# Side-chain swaps in a minibinder against a DUF4440 domain-containing protein

The target is a DUF4440 domain-containing protein.

Target sequence: MDIDLIISVINPLHQKADQAFQDKDIETYASIFDYNFEFKGSDAKPVKLRDYKLDIQSLFKNSKSIETSHYRIKSSFEDGMFTEKVARKSVIIKPKLLLLTKKQTIQTEEVYHWKNVNGEWKVMAIEVVLEEKY

Starting minibinder sequence: MTRDEIWDLRKAAAYAANAGRYEEAERLALRLLAVVEEQGIRIGDESRIEEFLREVRRERRAQQ

Predicted starting complex, target first:
């Protein structure tokens, strides 16, 4: 299978998810995840989709605004799994006091594992392999 | 160079490589290495930038 063809399908899904994350649209954001999805944060036990969604909803509630973007560092396709490493930068504005805000910038490197499930590409897992907050 | 500027440089290098502009990608990666050596390791380590550079050089050779 041609990896460039897979990328052409996955890139729009990434953009949809990034936009949904910025719009705090949990249902659209979660639409790219398989129901068996697992998220592994930095030095943490994997979290299943339900708890991951709760964590993201908490972030949405506690954020005044969210900007996120990423780029692909490398990718491969093997045994029906498309695996990619992406670099991500997220800028989150959090309320601090009534009129004050605090900016938090988070840079990560993340490994995404994708499979085609019944004709749709779904994220099976995300693993954070590097994280810096400032 | 700030962490945000390093991010922009890394992104530009990746975009260049993805577009097949491997000479530009190599130049940007070498600049990135120089910055990381001067300031220490920030996002990713020196070995990850070196791995990217090796991959870019491999792709450049394949292009002739």
């Amino acid at each position: 299978m041609d990896i460039d063809l897979i990328i052409s399908v996955i890139n729009p899904l990434h953009q949809k998810a990034d936009q949904a994350f910025q719009d705090k649209d949990i249902e659209t954001y979660a639409s790219i995840f398989d129901y068996n999805f697992e998220f592994k944060g930095s030095d943490a036990k994997p979290v299943k989709l339900r708890d991951y969604k709760l964590d993201i909803q908490s972030l949405f509630k506690n954020s005044k605004s969210i900007e996120t973007s990423h780029y692909r560092i490398k990718s491969s396709f093997e045994d029906g799994m498309f695996t990619e490493k992406v670099a991500r930068k997220s800028v989150i504005i959090k309320p601090k006091l009534l009129l004050l805000t605090k900016k938090q910038t988070i840079q990560t490197e993340e490994v995404y594992h994708w499979k085609n499930v019944n004709g749709e590409w779904k994220v099976m897992a995300i693993e954070v392999v590097l994280e810096e907050k400032y | 160079m700030t962490r945000d500027e390093i991010w922009d440089l890394r992104k530009a290098a990746a975009y260049a490589a993805n577009a097949g502009r491997y000479e530009e990608a190599e130049r940007l990666a070498l600049r990135l290495l120089a910055v990381v050596e001067e300031q220490g390791i920030r996002i990713g380590d020196e070995s990850r930038i070196e791995e990217f550079l090796r991959e870019v050089r491999r792709e450049r050779r394949a292009q002739q």

All structures and effects on binding described here are computed predictions rather than measurements.

1. The first mutant is R42H; relative to the parent sequence (the best design so far, here the starting one), predicted binding is essentially unchanged. Binder Arg42 lies in a loop and only grazes target Glu132, as does the histidine. The salt bridge from binder Arg3 to the same glutamate disappears at no evident cost. The swap is not kept.

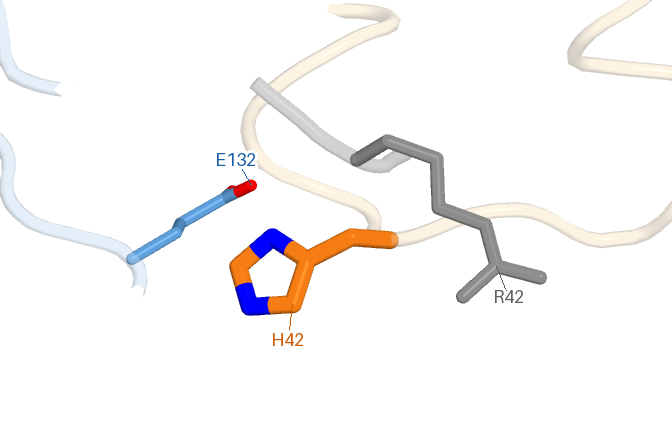
R42H beside target Glu132, with the old side chain in gray, the new one in orange and the target residue in blue. The close-ups each come from a single predicted structure, whose polar contacts are dashed; the description keeps to bonds found in a majority of the models.

2. Against the parent sequence, N18R+R48V likely loses on predicted binding. In the parent, binder Asn18 on helix 1 brushes target Arg72, while binder Arg48 on helix 3 rests against target Glu109 and forms a salt bridge with it. The mutant cannot be placed reliably on the target. Bringing one arginine near another may be unfavorable, and valine may be too short for position 48, but neither swap is isolated. Both are discarded.

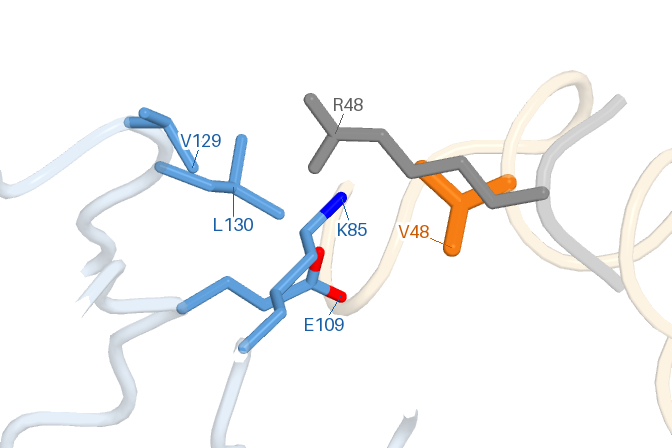
R48V with target Lys85, Glu109, Val129 and Leu130.

3. Judged against the parent sequence, K11V+D45E+R48E confers no clear change in predicted binding. Binder Val11 lies against target Tyr71 as the lysine did, and binder Glu45 just reaches target Glu109. The charge reversal at position 48 forms a salt bridge with target Lys85 but leaves a like charge near Glu109. Binder Arg10 gains packing against Tyr71 and binder Gly44 a backbone hydrogen bond to Glu109, while binder Glu51 loses its bridge to target Lys74. These changes plausibly cancel, and the parent stays.

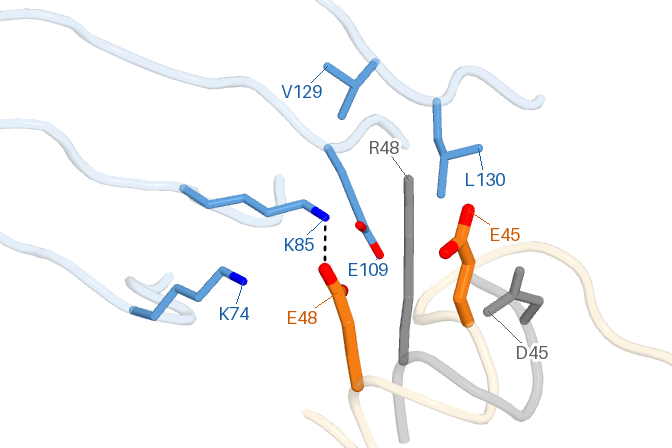
R48E and D45E with target Lys74, Lys85, Glu109, Val129 and Leu130.

4. The next mutant is Y15E+D45E; relative to the parent sequence, predicted binding improves. Binder Tyr15, on helix 1, only skims target Tyr71, and its replacement makes no lasting contact. Position 45, on helix 3, has no consistent target partner with either acid. The pair removes an aromatic ring and makes the binder more negative, but the contacts do not explain the gain. Both swaps enter the parent sequence.

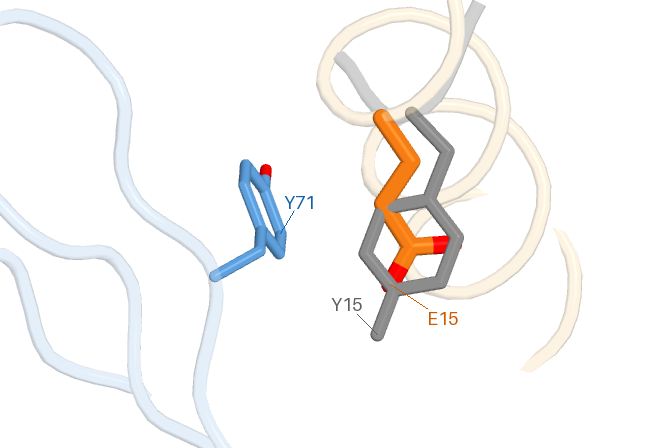
Y15E with target Tyr71.

5. Against the parent sequence, K11M+N18D+R48M likely loses heavily on predicted binding. Binder Met11 still meets target Tyr71, but binder Asp18 lacks the hydrogen bond that Asn18 makes in this parent to the backbone of target Arg72. At position 48, a salt bridge to target Glu109 and packing against target Leu130 give way to uncharged contact with target Ile73 and Glu109. Binder Trp7 trades target Ser69 for Ala87, and binder Arg10 gains packing and a hydrogen bond with Tyr71. The lost polar contacts may contribute, though no single swap can be blamed. None is kept.

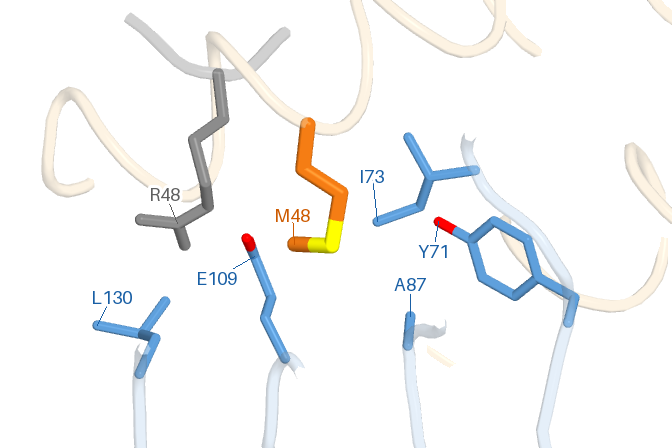
R48M with target Tyr71, Ile73, Ala87, Glu109 and Leu130.

6. Judged against the parent sequence, R3K+E51H confers no appreciable change in predicted binding. Near the start of helix 1, binder Lys3 reproduces the arginine's packing against target Glu132 and Tyr134 and its salt bridge with Glu132, suggesting that either long, positive side chain serves. Binder His51 gives up only a marginal contact with target Lys74, and binder Arg10 gains a hydrogen bond to target Tyr71. The parent is retained.

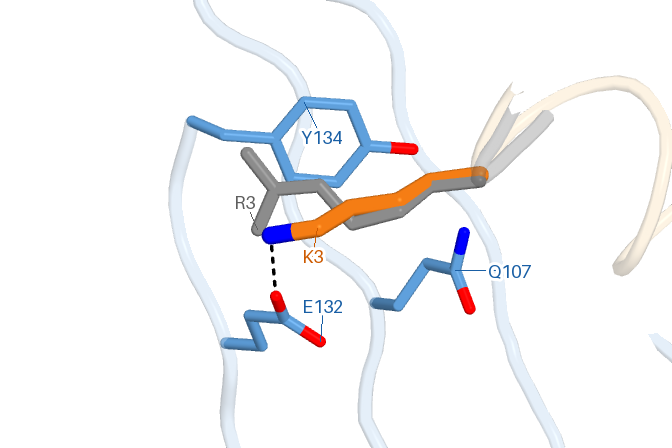
R3K with target Gln107, Glu132 and Tyr134.

7. For R3I+D4F+K11V, predicted binding deteriorates sharply relative to the parent sequence. In the parent, binder Arg3 and Asp4 form neighboring salt bridges with target Glu132 and Lys89, respectively, and both contact target Tyr134; binder Lys11 leans on target Tyr71. The mutant has no dependable bound arrangement. Isoleucine and phenylalanine cannot supply either charge pair, which seems a likelier cause than Val11, already seen in a neutral mutant. All three swaps are dropped.

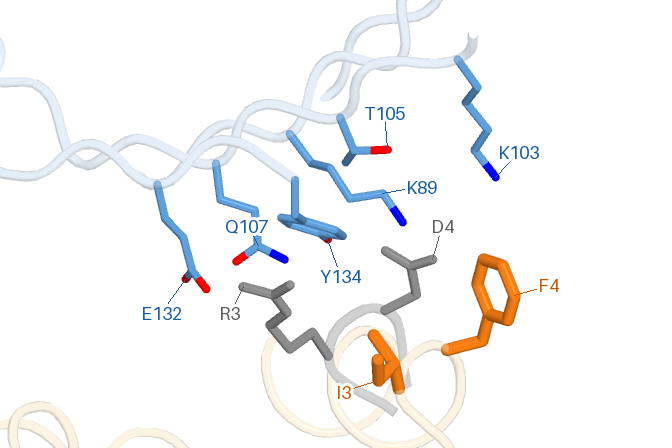
D4F and R3I, laid onto the parent's pose, with target residues including Lys89, Gln107, Glu132 and Tyr134.

8. Against the parent sequence, V36I+Q63A likely ties on predicted binding. Binder position 36 on helix 2 gains a methylene group, and position 63 at the end of helix 3 loses a polar side chain. Neither engages the target before or after, which is consistent with the tie. The parent stands.

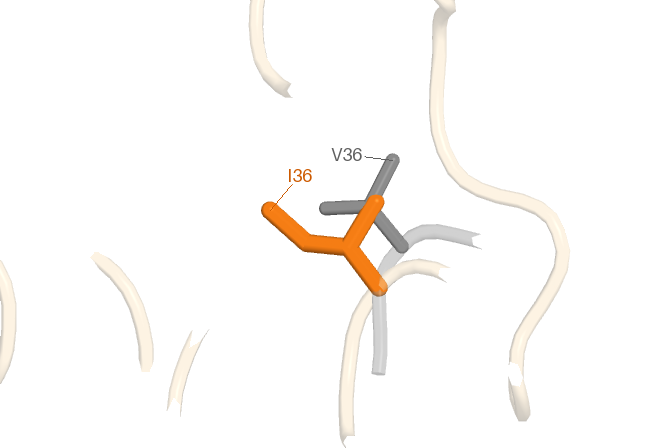
V36I, with no target residue near enough to be drawn.

9. Judged against the parent sequence, R3V+K11V+R48N confers greatly diminished predicted binding. Three long, positive binder side chains are shortened and neutralized: Arg3, which pairs with target Glu132; Lys11, which lies on target Tyr71; and Arg48, which pairs with target Glu109. The modelled complex is too uncertain to show new contacts. As in mutant 7, a branched hydrophobic residue at position 3 is a plausible but unisolated cause. The swaps are rejected.

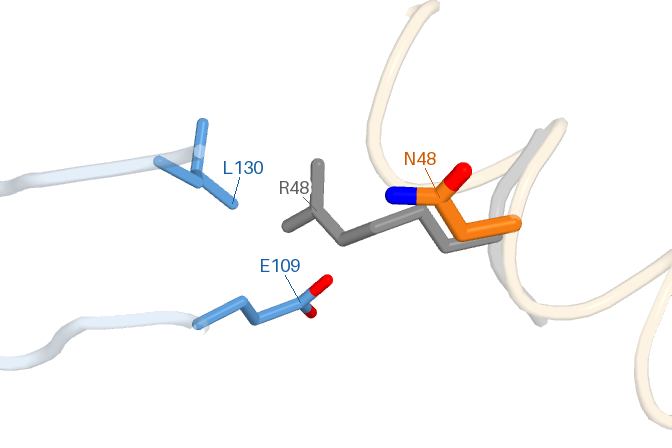
R48N, laid onto the parent's pose, with target Glu109 and Leu130.

10. With K11E+E38S, predicted binding deteriorates severely relative to the parent sequence. Binder Lys11 sits against target Tyr71 in the parent, whereas binder Glu38 on helix 2 has no regular target partner. No trustworthy placement emerges for the mutant. Suspicion falls on Glu11, since a carboxylate is a poor match for an aromatic face, although an effect of Ser38 on the binder's own helix cannot be excluded. Neither swap is kept.

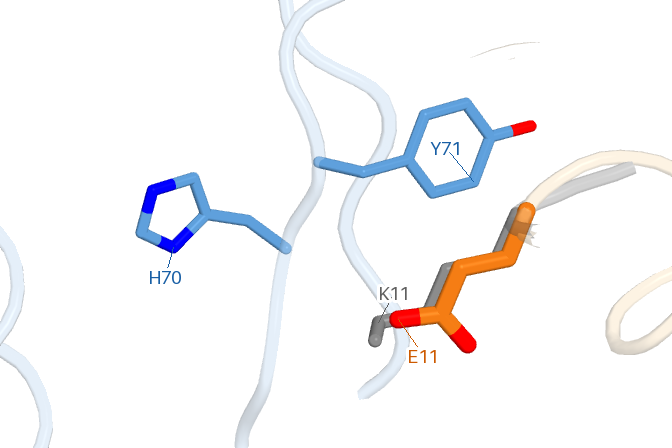
K11E with target His70 and Tyr71.

11. Against the parent sequence, N18E+R48H likely ties on predicted binding. Binder Glu18 replaces the asparagine's hydrogen bond to the backbone of target Arg72 with a salt bridge to that residue and a hydrogen bond to target Asn11. Binder His48 only grazes target Lys85 and Glu109, forfeiting the arginine's salt bridge, while binder Arg10 gains packing and a hydrogen bond with target Tyr71. The gains may offset the loss, or the bridge from position 48 may matter little. The parent is unchanged.

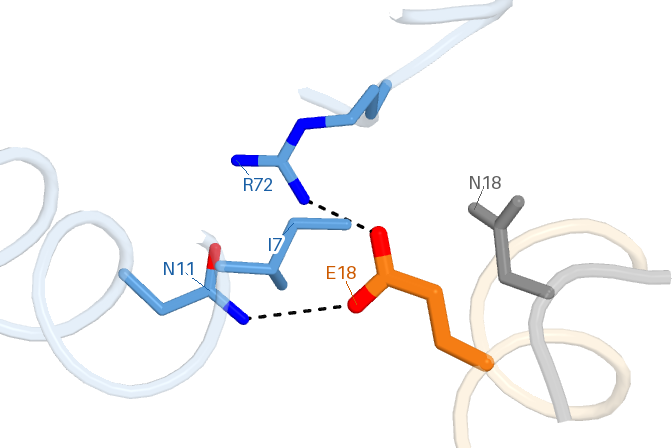
N18E with target Ile7, Asn11 and Arg72.

12. Judged against the parent sequence, K11V+A13F+V36I confers greatly improved predicted binding. Binder Val11 keeps the contact with target Tyr71, and neither Phe13 nor Ile36 of the binder engages the target, yet the pose shifts. Binder Arg3 gains a backbone hydrogen bond to target Gln107, binder Trp7 moves from target Ser69 to Ala87, and binder Arg10 hydrogen-bonds to Tyr71. Binder Arg48 loses its bridge to target Glu109. Because K11V and V36I each appeared in a neutral mutant, the bulky Phe13 may be reseating the helices, but its effect is not isolated. All three swaps are carried forward.

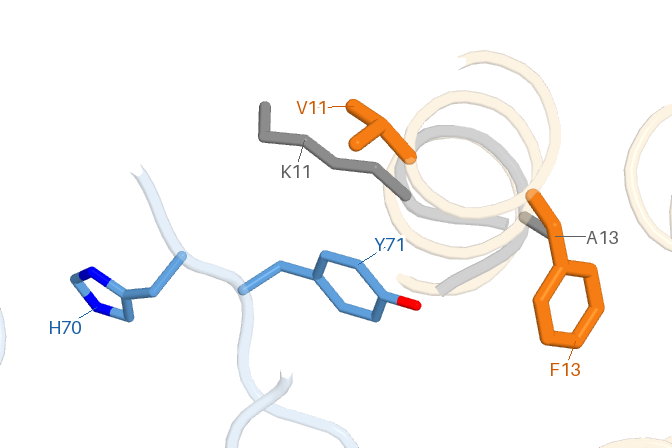
K11V and A13F with target His70 and Tyr71.

13. For W7F+R10T, predicted binding deteriorates steeply relative to the parent sequence. Binder Trp7 on helix 1 spreads across target Tyr71, Ala87, Arg88, Lys89 and Gln107. One turn along, binder Arg10 lies against Tyr71, hydrogen-bonds to it and forms a salt bridge with target Glu109. The mutant's position on the target is unresolved. A smaller ring probably covers less of these strands, and threonine has neither the reach nor the charge of arginine, though the two costs cannot be separated. Both swaps are discarded.

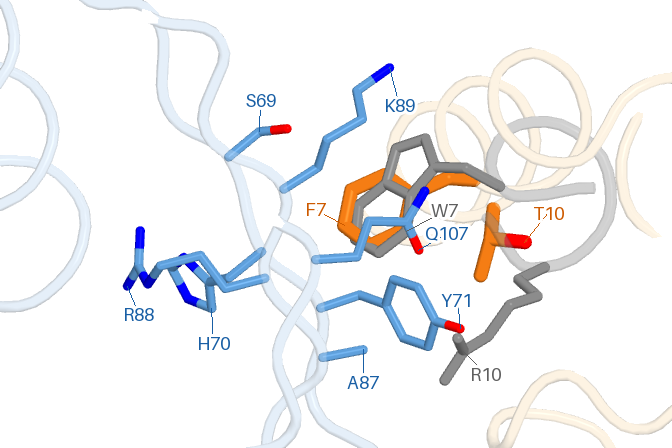
W7F and R10T with target residues including Tyr71, Ala87, Arg88, Lys89 and Gln107.

14. Against the parent sequence, D4Y+W7Q+E45M likely loses by a wide margin on predicted binding. The swaps remove the charge that pairs binder Asp4 with target Lys89, along with the broad ring of binder Trp7. They also replace binder Glu45, which in the shifted pose nestles against target Tyr71 and Ile73, hydrogen-bonds to Tyr71 and makes a backbone hydrogen bond to target Glu109. No reliable complex is obtained, and any of the three could be responsible. The parent remains.

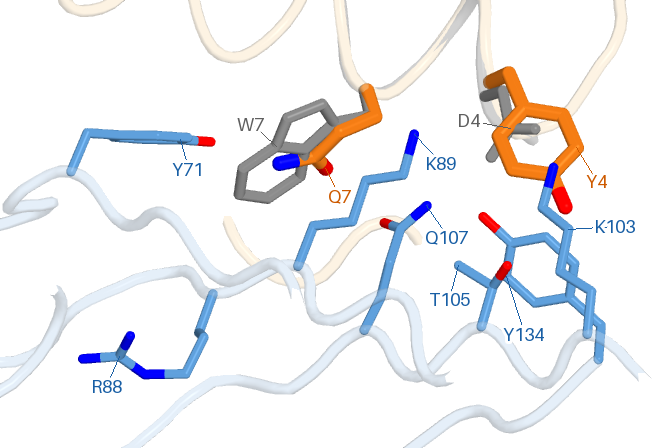
W7Q and D4Y, laid onto the parent's pose, with target residues including Tyr71, Lys89, Gln107 and Tyr134.

15. Judged against the parent sequence, D4M confers greatly diminished predicted binding. Binder Asp4 forms a salt bridge with target Lys89 and both touches and hydrogen-bonds to target Tyr134. Methionine alone is enough to leave the binder without a well-defined placement. Together with the phenylalanine and tyrosine mutants, this suggests that hydrophobic bulk cannot replace the small carboxylate here. Asp4 is retained.

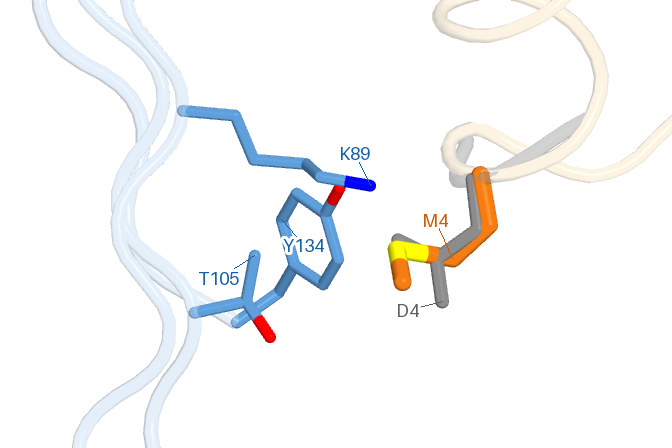
D4M with target Lys89, Thr105 and Tyr134.

16. With R48E, predicted binding improves relative to the parent sequence. In this parent, binder Arg48 merely rests on target Ile73. Glutamate preserves that contact, adds packing against target Lys74 and forms salt bridges with target Lys74 and Lys85, which probably explains the gain. The same swap was part of a tie in mutant 3, where it cost a bridge to target Glu109 and sat near that like charge, so its value appears to depend on the pose. The swap is kept.

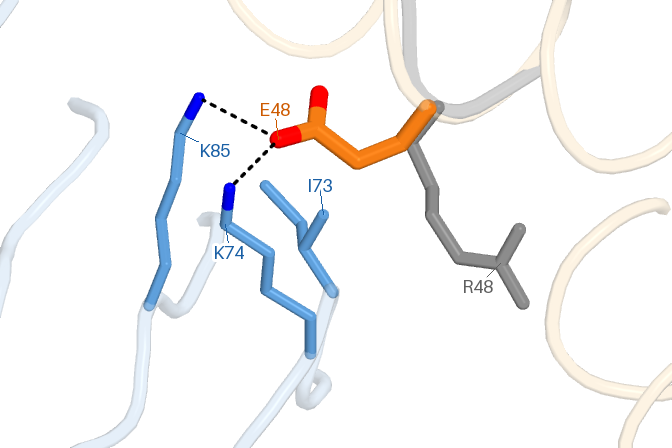
R48E with target Ile73, Lys74 and Lys85.

The best design overall is mutant 16, which carries K11V+A13F+Y15E+V36I+D45E+R48E. Its interface is modelled with confidence, and it is predicted to bind far better than the starting design.

Final sequence: MTRDEIWDLRVAFAEAANAGRYEEAERLALRLLAVIEEQGIRIGEESEIEEFLREVRRERRAQQ

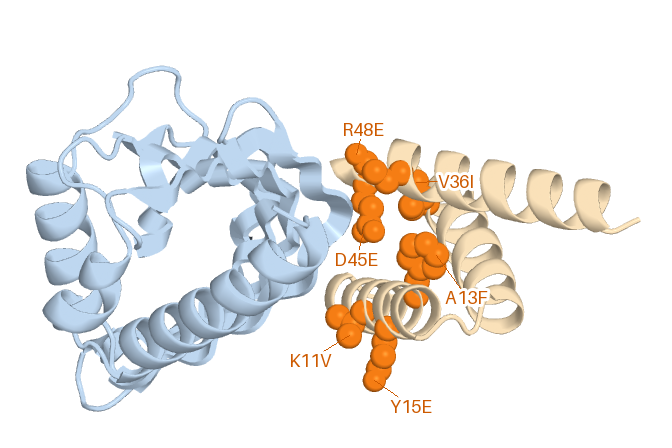
The whole final complex, with the target in pale blue, the binder in pale orange and the side chains that differ from the start as orange spheres.

The predictions favor a binder that lays helix 1 across the target's strands, with aromatic packing flanked by matched charges. On that helix they favor arginine or lysine at position 3 for target Glu132, aspartate at 4 for target Lys89 and Tyr134, tryptophan at 7 for the surface spanning target Tyr71 and Gln107, and arginine at 10 for target Tyr71 and Glu109. The small, nonpolar binder residues Val11 and Ala14 add packing around Tyr71.

On helix 3, the favored design uses Gly44 for backbone hydrogen bonds to target Lys85 and Glu109, Glu45 against target Tyr71 and Ile73, and Glu48 to pair with target Lys74 and Lys85. Binder Phe13, Glu15 and Ile36 belong to favorable combinations, although they make no lasting target contact and their separate roles are unknown. The predictions most clearly disfavor a hydrophobic replacement for binder Asp4. On the weaker evidence of combined swaps, they also argue against a branched hydrophobic residue at position 3, a smaller side chain at 7 or 10, and an acid at 11.